The target is an iron-sulfur cluster biosynthesis family protein from Lactobacillus.

Target sequence: MSNSETVNVNIKSAAADKVKNQVEDGQIVLLSLNDGSNKYSDVGGSCAAGSRFQFVILDKQDPDFSIEVENNAGLKIYTSPAEMQYLGNDLVVDVKNAAMSLSDDSGVIDGAMTINEYKPSDQ

Starting antibody Fv, numbered sequentially along each chain: VH: QVQLVQSGAEVKKPGASVKVSCKASGFTFTYYGMHWVRQAPGQRLEWMGWILPKYDYTIYDAKFQGRVTITRDTSASTAYMELSSLRSEDTAVYYCARDGGGNPRLDVWGQGTLVTVSS VL: DIVMTQSPDSLAVSLGERATINCKSSQSLLLSGLTRNYLAWYQQKPGQPPKLLIYWASTRFSGVPDRFSGSGSGTDFTLTISSLQAEDVAVYYCKQNLRPQTFGGGTKVEIK

Computed backbone of the complex, before any changes:
């Protein structure tokens, strides 16, 4: 992935504020691709056009997303091997024109990244 | 220098297994994914699967699922590919290749290992 | 599986002339909503392993001469060698990087 021991993301202050406003103590965050390949692909609703990277907020860690993403925002962020296929080095999450964007060492990956909370059914 | 050195050529009979090694040097083994790709004589390159050595996660192409096992020994900076139930169609040069960043930039390749399967 | 189709199968080009290699995927390699095409080009010279030339459809890998360029989006991609050199005699492969990963059939480039 990168030239470092870990996957790392630099979350700019405006983006960090957006994510932290939605994350409660003890919750974790997944860096997940909403492309139909995982159970979080429909989080946040409906027939969203196209694939999107998203931060998915959970109460409980998912063993399928066990790759730790180091970050400067003090968040417990995880991803999976599937997502790593689409990511380059030196990840950055920022807010540009009121939209949260994900980029790497070769530019923007997703200019309209979303934040969603996953609430499993009461069963 | 950054390199991948593979084990030597193998001659096998149908039904046998082969295990090819790929030793990394000049870079930190656990920082990069490792892919296996083969090429039969006169044929296209064929992706077999990959491993993330740090996490011991593997993904295989469906064509090889059930016959291929990709492993690693992190203390030896070495990846392995084992292919079982060999057939004559498995005669090929087998390559390991380093993933140079999380959208498979196969930027360093081993020299290749010829596996010949003959009755 | 995503099928990668290259054309032509072989190509003879005079030294210093332009070589153009086409690659077509059975599905878009630009995931809807993302900004990136998950397509790479590799060069394989006789008796050698492949070498990476281009990734993300158009990004030239470090150390690759600028006569090599990639273009295209979605399902149609092109590798261009703007001025063919003798050392460019090789087979060229496109490869898609989605799931599962697949290579094109290759295009052999020769000196005319």
């Amino acid at each position: 992935m990168s030239n470092s021991e870990t996957v790392n993301v630099n979350i700019k202050s405006a983006a960090a504020d957006k994510v932290k406003n939605q994350v409660e103590d003890g919750q974790i965050v997944l860096l997940s691709l909403n492309d139909g390949s995982n159970k979080y692909s429909d989080v946040g609703g409906s027939c969203a056009a196209g694939s999107r990277f998203q931060f998915v907020i959970l109460d409980k860690q998912d063993p399928d997303f066990s790759i730790e993403v180091e970050n400067n925002a003090g968040l417990k962020i995880y991803t999976s091997p599937a997502e790593m296929q689409y990511l380059g080095n030196d990840l950055v999450v920022d807010v540009k024109n009121a939209a949260m964007s994900l980029s790497d060492d070769s530019g923007v990956i997703d200019g309209a990244m979303t934040i969603n909370e996953y609430k499993p059914s009461d069963q | 220098q950054v390199q991948l050195v593979q084990s030597g050529a193998e001659v096998k009979k149908p039904g046998a297994s082969v295990k090819v090694s790929c030793k990394a040097s000049g870079f930190t083994f656990t920082y990069y994914g490792m892919h296996w790709v083969r090429q039969a004589p006169g044929q296209r390159l064929e992706w077999m699967g990959w491993i993330l050595p740090k996490y011991d996660y593997t993904i295989y192409d469906a064509k090889f699922q059930g016959r291929v096992t990709i492993t690693r020994d992190t203390s030896a900076s070495t990846a392995y590919m084992e292919l079982s139930s060999l057939r004559s169609e498995d005669t090929a040069v087998y390559y390991c290749a380093r993933d140079g960043g999380g959208n498979p930039r196969l930027d360093v390749w081993g020299q290749g290992t010829l596996v010949t399967v003959s009755s | 599986d995503i099928v990668m189709t290259q054309s032509p199968d072989s190509l003879a080009v005079s030294l210093g002339e332009r070589a153009t290699i086409n690659c077509k995927s059975s599905q878009s390699l630009l995931l809807s909503g993302l900004t990136r095409n998950y397509l790479a080009w590799y060069q394989q010279k006789p008796g050698q392993p492949p070498k990476l030339l281009i990734y993300w459809a158009s990004t030239r890998f470090s150390g690759v001469p600028d006569r090599f360029s990639g273009s295209g989006s979605g399902t149609d991609f092109t590798l261009t060698i703007s001025s063919l050199q003798a050392e460019d005699v090789a087979v060229y492969y496109c490869k898609q990087n989605l799931r599962p990963q697949t290579f094109g059939g290759g295009t052999k480039v020769e000196i005319k």

Every structure and outcome here comes from computational prediction, not from an assay.

## Variant 1: light 34, 35, 55

Swapping light leucine 34 to tyrosine, threonine 35 to proline and tyrosine 55 to glycine appears, in prediction, to compromise binding severely against the reference (the best design so far, here the start). Light Leu34 rests against target Phe53 and Asp110, Thr35 hydrogen-bonds to the backbone of target Val108 and Ile109, and framework Tyr55 grazes target Ser106. The variant has no reliable placement. Proline lacks a backbone NH and could disrupt that bonding, but the swaps cannot be separated.

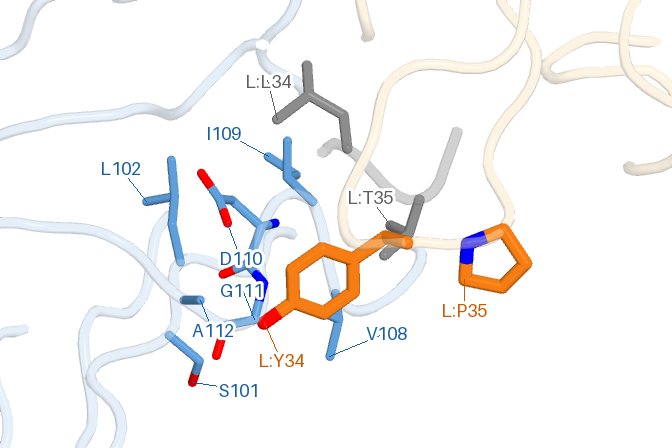
Light leucine 34 to tyrosine and threonine 35 to proline, overlaid on the reference pose near target Val108 to Ala112, with old side chains gray, new ones orange and target residues blue. Each close-up shows one of several predicted models, with close polar atoms joined by dashes; some don't hold up in repeat predictions, and the text doesn't count them.

## Variant 2: heavy 52

Following heavy leucine 52 to serine, predicted binding is greatly reduced. The leucine, in CDR-H2, lies against target Pro81, and without it the complex cannot be modelled confidently. A small polar serine probably leaves that nonpolar ring poorly covered.

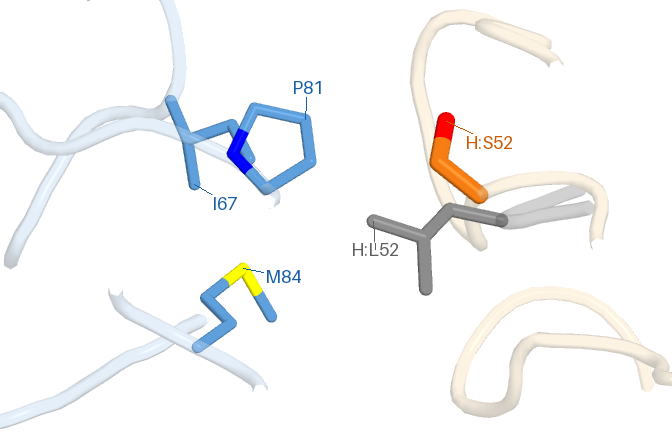
Heavy leucine 52 to serine, overlaid on the reference pose beside target Ile67, Pro81 and Met84.

## Variant 3: heavy 31, 101; light 34, 35

On this prediction, heavy tyrosine 31 to asparagine and glycine 101 to arginine, with light leucine 34 to glycine and threonine 35 to serine, would weaken binding. In the reference, heavy Tyr31 covers target Asn3, Ser4 and Glu5, while heavy Gly101 only skims target Leu87 and Asn89. Shrinking heavy Tyr31 and both light residues may sacrifice contact surface, though the variant's pose is too uncertain to tell.

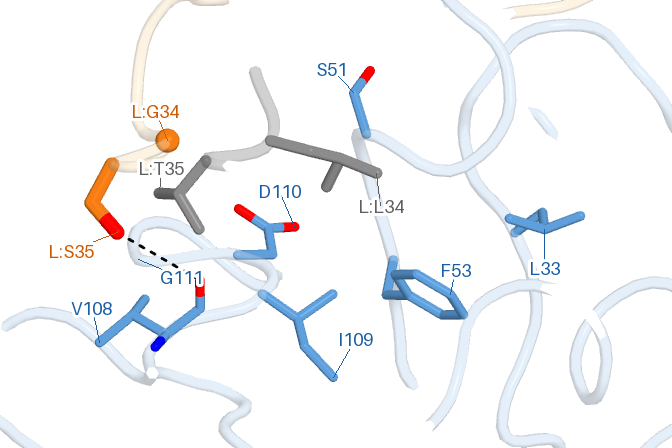
Light leucine 34 to glycine and threonine 35 to serine, near target Phe53, Val108, Ile109 and Asp110.

## Variant 4: heavy 32

The heavy tyrosine 32 to phenylalanine variant is predicted to bind less favorably than the reference. This CDR-H1 tyrosine only brushes target Met1, Ser2 and Asn3, and the variant yields no dependable pose. Such faint contacts do not explain why losing a hydroxyl matters.

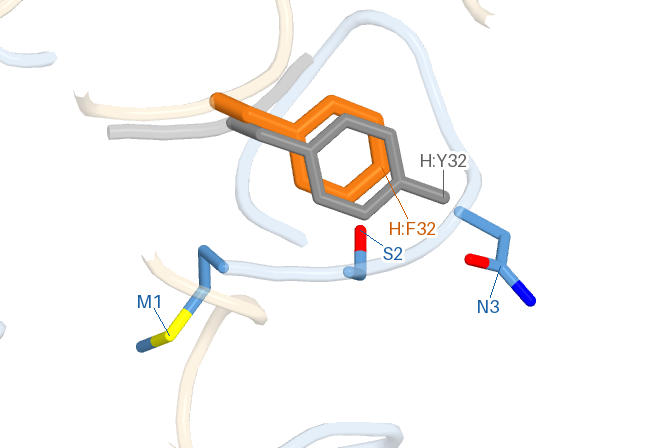
Heavy tyrosine 32 to phenylalanine, overlaid on the reference pose by target Met1, Ser2 and Asn3.

## Variant 5: heavy 31, 104; light 34

The computed effect of heavy tyrosine 31 to asparagine, heavy proline 104 to arginine and light leucine 34 to glycine is a large reduction in binding. The same tyrosine and leucine are lost as in variant 3, and a long, charged side chain replaces a proline that just reaches target Gln85. With no trustworthy pose, no single swap can be blamed.

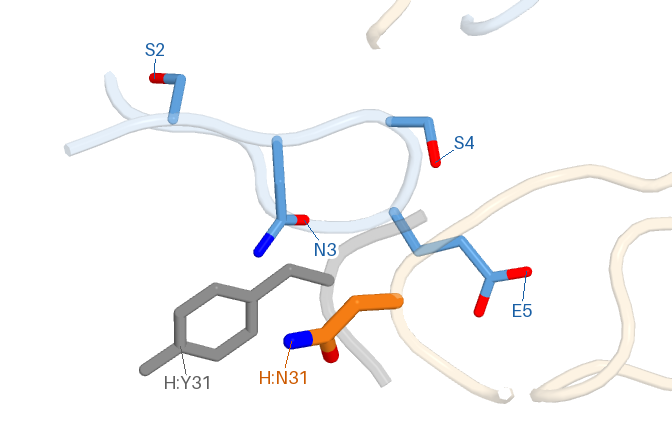
Heavy tyrosine 31 to asparagine, beside target Ser2 to Glu5.

## Variant 6: heavy 101, 104; light 32, 35

Heavy glycine 101 to arginine and proline 104 to leucine, with light serine 32 to glycine and threonine 35 to phenylalanine, appear to boost modelled binding. All four carry forward. Heavy Arg101 reaches much farther than glycine, lying against target Met84 and hydrogen-bonding to Asn89, while heavy Leu104 makes no lasting contact.

Light Gly32 forms backbone hydrogen bonds with target Ser51 and Arg52, which serine hardly reached. Light Phe35 trades threonine's hydrogen bonds for packing against target Val108 and Gly111. Light Leu34 loses its contacts, so the gain probably reflects a rearranged CDR-L1 as well as new side chains.

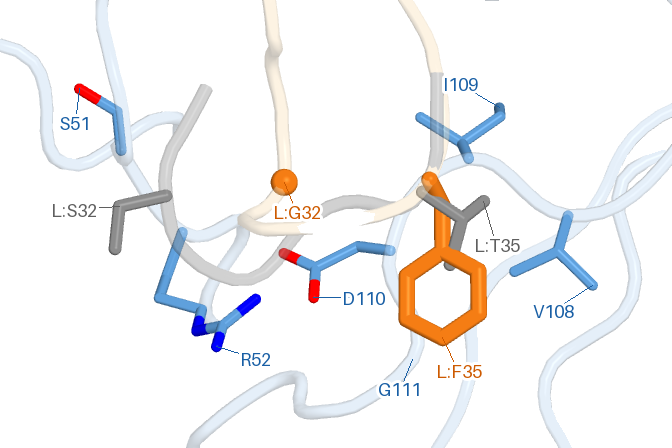
Light serine 32 to glycine and threonine 35 to phenylalanine near target Ser51, Arg52, Val108 and Gly111, with the old binder overlaid on the new pose.

## Variant 7: heavy 57; light 28, 35, 38

Following heavy tyrosine 57 to arginine, with light serine 28 to arginine, phenylalanine 35 to leucine and tyrosine 38 to arginine, predicted binding falls sharply. In the reference, heavy Tyr57 covers target Pro81, light Ser28 meets target Ala49, and light Tyr38 both leans on target Tyr86 and hydrogen-bonds to its backbone. No convincing pose emerges. Three new charges facing uncharged partners, plus the loss of light Phe35's ring, plausibly make a poor match.

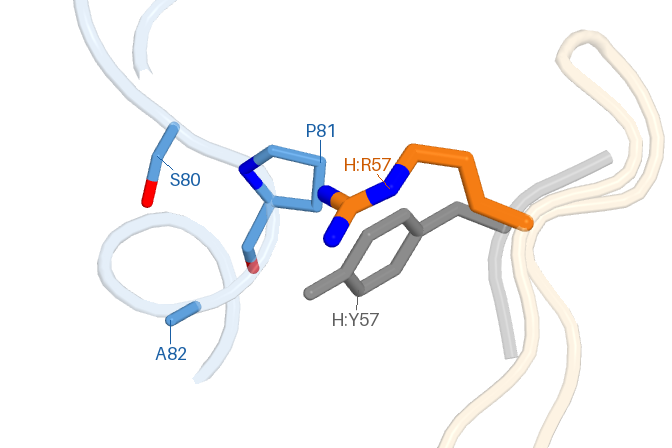
Heavy tyrosine 57 to arginine, overlaid on the reference pose by target Ser80, Pro81 and Ala82.

## Variant 8: heavy 52, 100; light 33

On this prediction, heavy leucine 52 to phenylalanine, heavy glycine 100 to valine and light glycine 33 to serine would strengthen binding. This becomes the reference. Heavy Phe52 keeps target Pro81 and adds Met84, consistent with variant 2's hint that nonpolar bulk suits this spot. Heavy Val100 just reaches target Asn3, and light Ser33 settles against target Ile109.

Elsewhere, heavy Lys54 gains a salt bridge with target Glu5, while light Tyr38 loses its hydrogen bond. The credit belongs to the set.

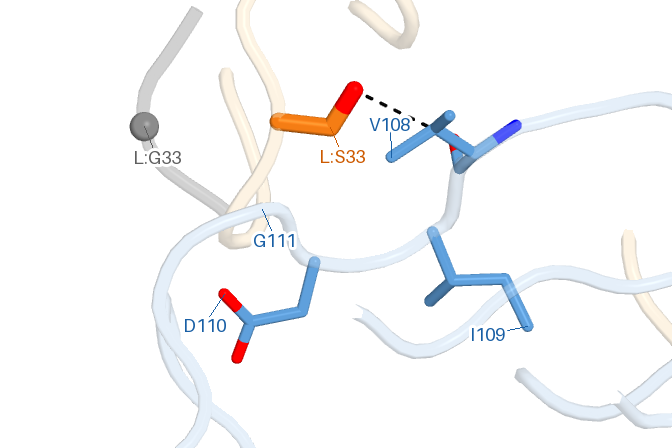
Light glycine 33 to serine near target Val108 to Gly111, with the old binder overlaid on the new pose.

## Variant 9: light 34

In the modelled complex, the light leucine 34 to glycine variant is expected to bind about as favorably as the reference, which stays. The leucine has no stable target contact by now, and glycine only skims target Val108 to Gly111. The side chain seems dispensable here, though that need not hold for the starting design.

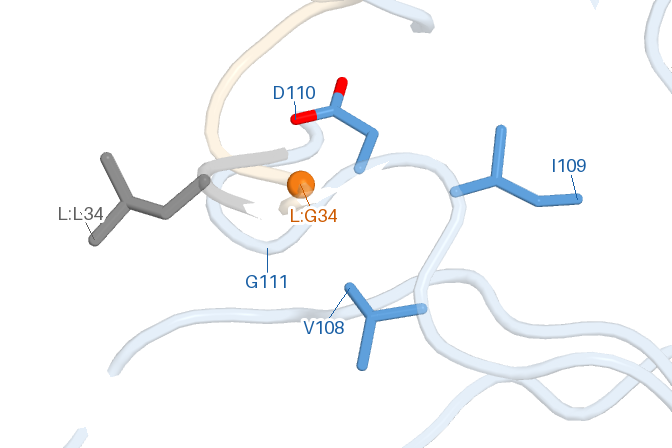
Light leucine 34 to glycine, beside target Val108 to Gly111.

## Variant 10: heavy 102; light 32, 99

The predicted effect of heavy glycine 102 to leucine, light glycine 32 to alanine and light arginine 99 to glycine is a steep drop in binding. Heavy Gly102 and light Gly32 make backbone hydrogen bonds with target Gln85 and Ser51, respectively, and light Arg99 forms a salt bridge with target Asp35 and a hydrogen bond to Ser37. The variant's placement is unresolved. Added side chains may crowd those close backbone approaches, and the charge pair is necessarily lost.

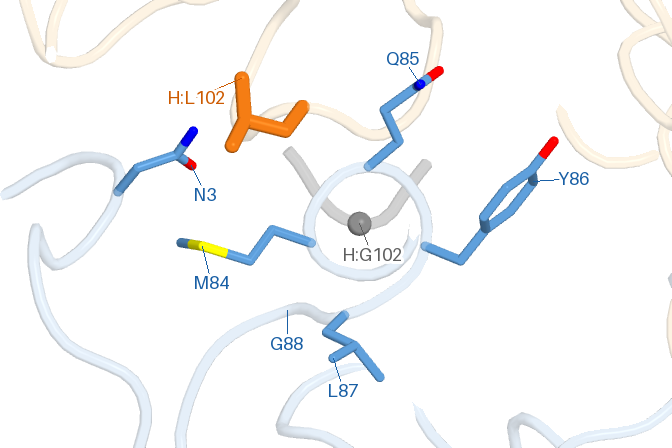
Heavy glycine 102 to leucine, overlaid on the reference pose near target Met84 to Gly88.

## Variant 11: heavy 31, 32, 101; light 31

Heavy tyrosine 31 to histidine, tyrosine 32 to histidine and arginine 101 to lysine, with light leucine 31 to methionine, appear neutral for modelled binding and are not kept. The histidines largely withdraw from the target's N-terminus. Heavy Lys101 lies against target Leu87 but lacks arginine's hydrogen bonds to Ser4, Leu87 and Asn89. Light Met31 adds target Phe53 to its contacts with Ser51 and Tyr86, so gains may offset losses.

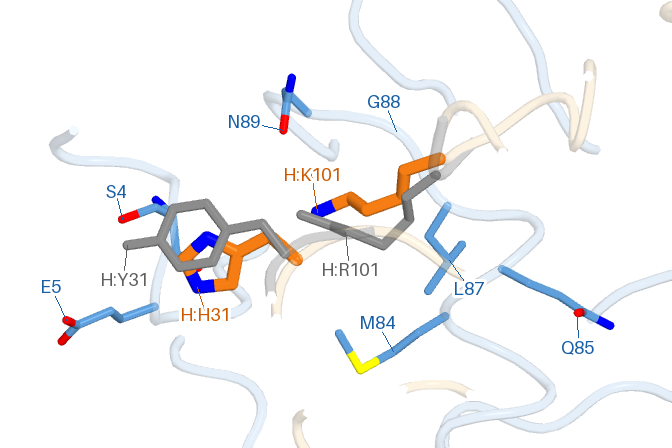
Heavy arginine 101 to lysine and tyrosine 31 to histidine, near target Ser4, Glu5, Leu87 and Asn89.

## Variant 12: heavy 59, 104; light 33

Following heavy isoleucine 59 to leucine, heavy leucine 104 to phenylalanine and light serine 33 to aspartate, predicted binding is much reduced. Heavy Ile59 grazes target Gln85, heavy Leu104 now fits against target Gln85 and Tyr86, and light Ser33 meets target Ile109. Phenylalanine might overfill its space, or aspartate might be repelled by target Asp110. Without a reliable pose, both remain guesses.

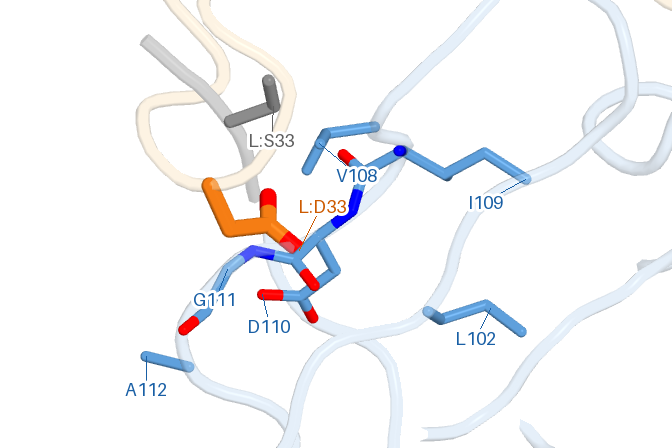
Light serine 33 to aspartate, overlaid on the reference pose near target Val108 to Ala112.

## Variant 13: light 30

On this prediction, light leucine 30 to proline would make binding stronger, and it is carried forward. The leucine has no persistent contact, and proline only brushes target Cys47, Ala48, Ala49 and Ser51. However, light Leu34 and Arg36 gain backbone hydrogen bonds with target Gly111 and Ile109, while light Gly32 loses its bond to target Ser51. Proline restricts the backbone, so it probably helps by shaping CDR-L1.

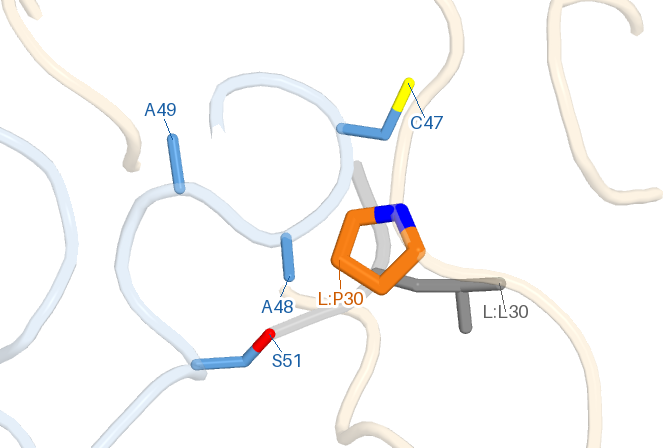
Light leucine 30 to proline, beside target Cys47, Ala48, Ala49 and Ser51.

## Variant 14: heavy 32

The heavy tyrosine 32 to phenylalanine variant is predicted to bind about as favorably as the current reference, so tyrosine stays. Either ring only grazes target Ser2 and Asn3. The same swap fares worse in variant 4, suggesting that its effect depends on the surrounding design.

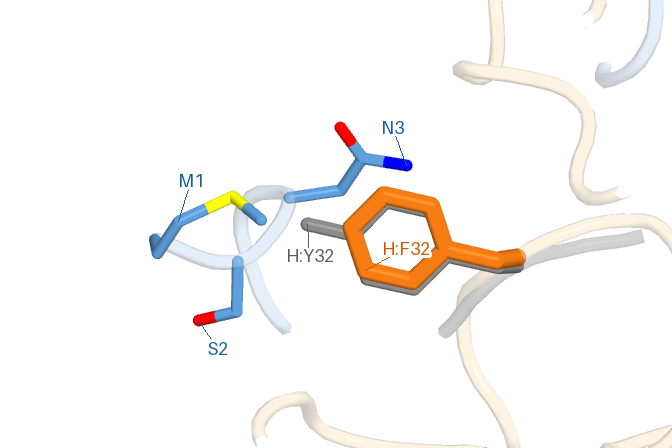
Heavy tyrosine 32 to phenylalanine, by target Met1, Ser2 and Asn3.

## Variant 15: heavy 101

The computed effect of heavy arginine 101 to threonine is neutral, and the reference stands. Threonine keeps contact with target Gln85 but gives up Met84 and the hydrogen bonds to Ser4, Leu87 and Asn89. Light Leu98 picks up target Ala48, while heavy Tyr31 loses packing with target Glu5. Arginine's network looks important yet seems replaceable, a warning against judging a residue by its contacts alone.

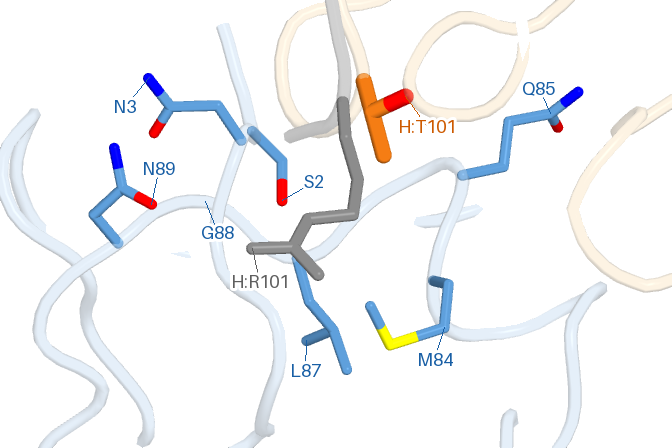
Heavy arginine 101 to threonine, near target Met84, Gln85, Leu87 and Asn89.

## Variant 16: heavy 52, 101; light 35, 98

Heavy phenylalanine 52 to isoleucine and arginine 101 to glutamine, with light phenylalanine 35 to glycine and leucine 98 to valine, appear to compromise modelled binding. Heavy Ile52 keeps target Pro81 but loses Met84, and heavy Gln101 makes only glancing contacts. Light Gly35 gives up the ring's packing against target Arg52, Asp110 and Ala112, whereas light Val98 retains target Ala49. Since variant 15 tolerates losing the arginine, the missing rings are the likelier cause.

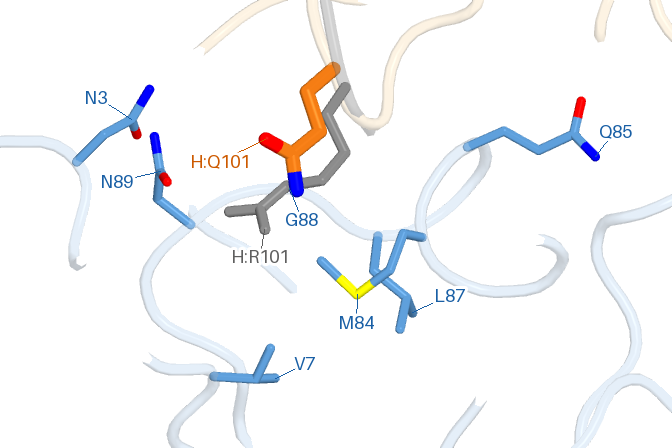
Heavy arginine 101 to glutamine, near target Met84, Leu87, Gly88 and Asn89.

## Variant 17: heavy 33

Following heavy glycine 33 to isoleucine, predicted binding is enhanced, and the swap is kept. Glycine makes no sustained contact, whereas isoleucine sits against target Gln85, probably filling a gap beneath CDR-H1. Heavy Trp50 gains a hydrogen bond to that same glutamine, and heavy Arg101 adds bonds to target Asn3 and Gly88. These gains apparently outweigh the loss of the backbone bonds that light Leu34 and Arg36 acquire in variant 13.

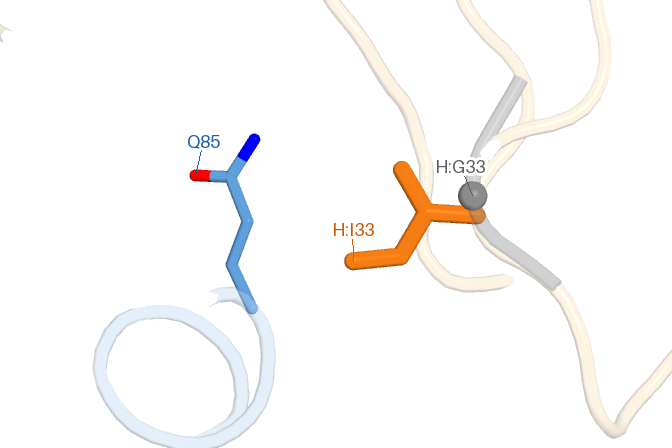
Heavy glycine 33 to isoleucine, beside target Gln85.

## What this target wants

Variant 17 is the best design, with a confidently modelled interface and predicted binding far better than the start. It carries heavy Ile33, Phe52, Val100, Arg101 and Leu104, and light Pro30, Gly32, Ser33 and Phe35.

Final sequence: VH: QVQLVQSGAEVKKPGASVKVSCKASGFTFTYYIMHWVRQAPGQRLEWMGWIFPKYDYTIYDAKFQGRVTITRDTSASTAYMELSSLRSEDTAVYYCARDVRGNLRLDVWGQGTLVTVSS VL: DIVMTQSPDSLAVSLGERATINCKSSQSLPLGSLFRNYLAWYQQKPGQPPKLLIYWASTRFSGVPDRFSGSGSGTDFTLTISSLQAEDVAVYYCKQNLRPQTFGGGTKVEIK

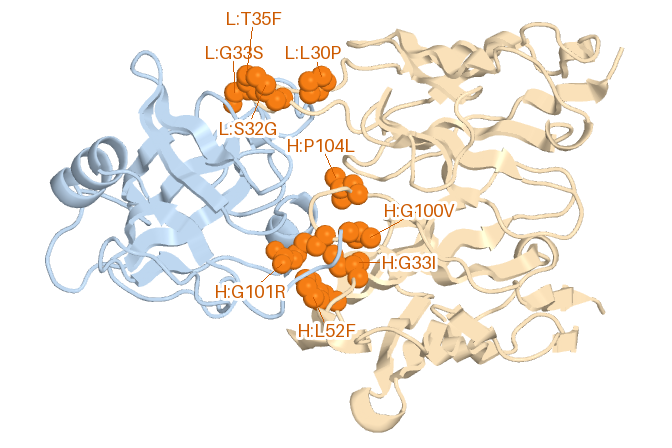
The final complex, with the target pale blue, the binder pale orange and side chains that differ from the start as orange spheres.

The predictions favor close coverage of the target helix from Pro81 to Tyr86. Aromatic rings at heavy 52, 55 and 57 cover target Pro81, with the first two also reaching Met84. Target Gln85 takes nonpolar packing from heavy Ile33 and Leu104 and hydrogen bonds from heavy Trp50, Asp99 and the Gly102 backbone. Light Tyr38 covers target Tyr86.

In CDR-L1, they favor proline at light 30, small uncharged residues at 32 and 33 for backbone bonding, and a ring at 35 against target Val108 and Gly111. At the edges, heavy Lys54 and light Arg36 pair with target Glu5 and Asp104, though neither is tested by a swap. Heavy 32 and 101 and light 34 tolerate some substitutions in the later designs.

The clearest thing to avoid is a small polar residue at heavy 52. With less certainty, because the swaps come in groups, the predictions also disfavor charges in place of interface tyrosines, side chains on the backbone-bonding glycines, aspartate at light 33 and loss of the ring at light 35.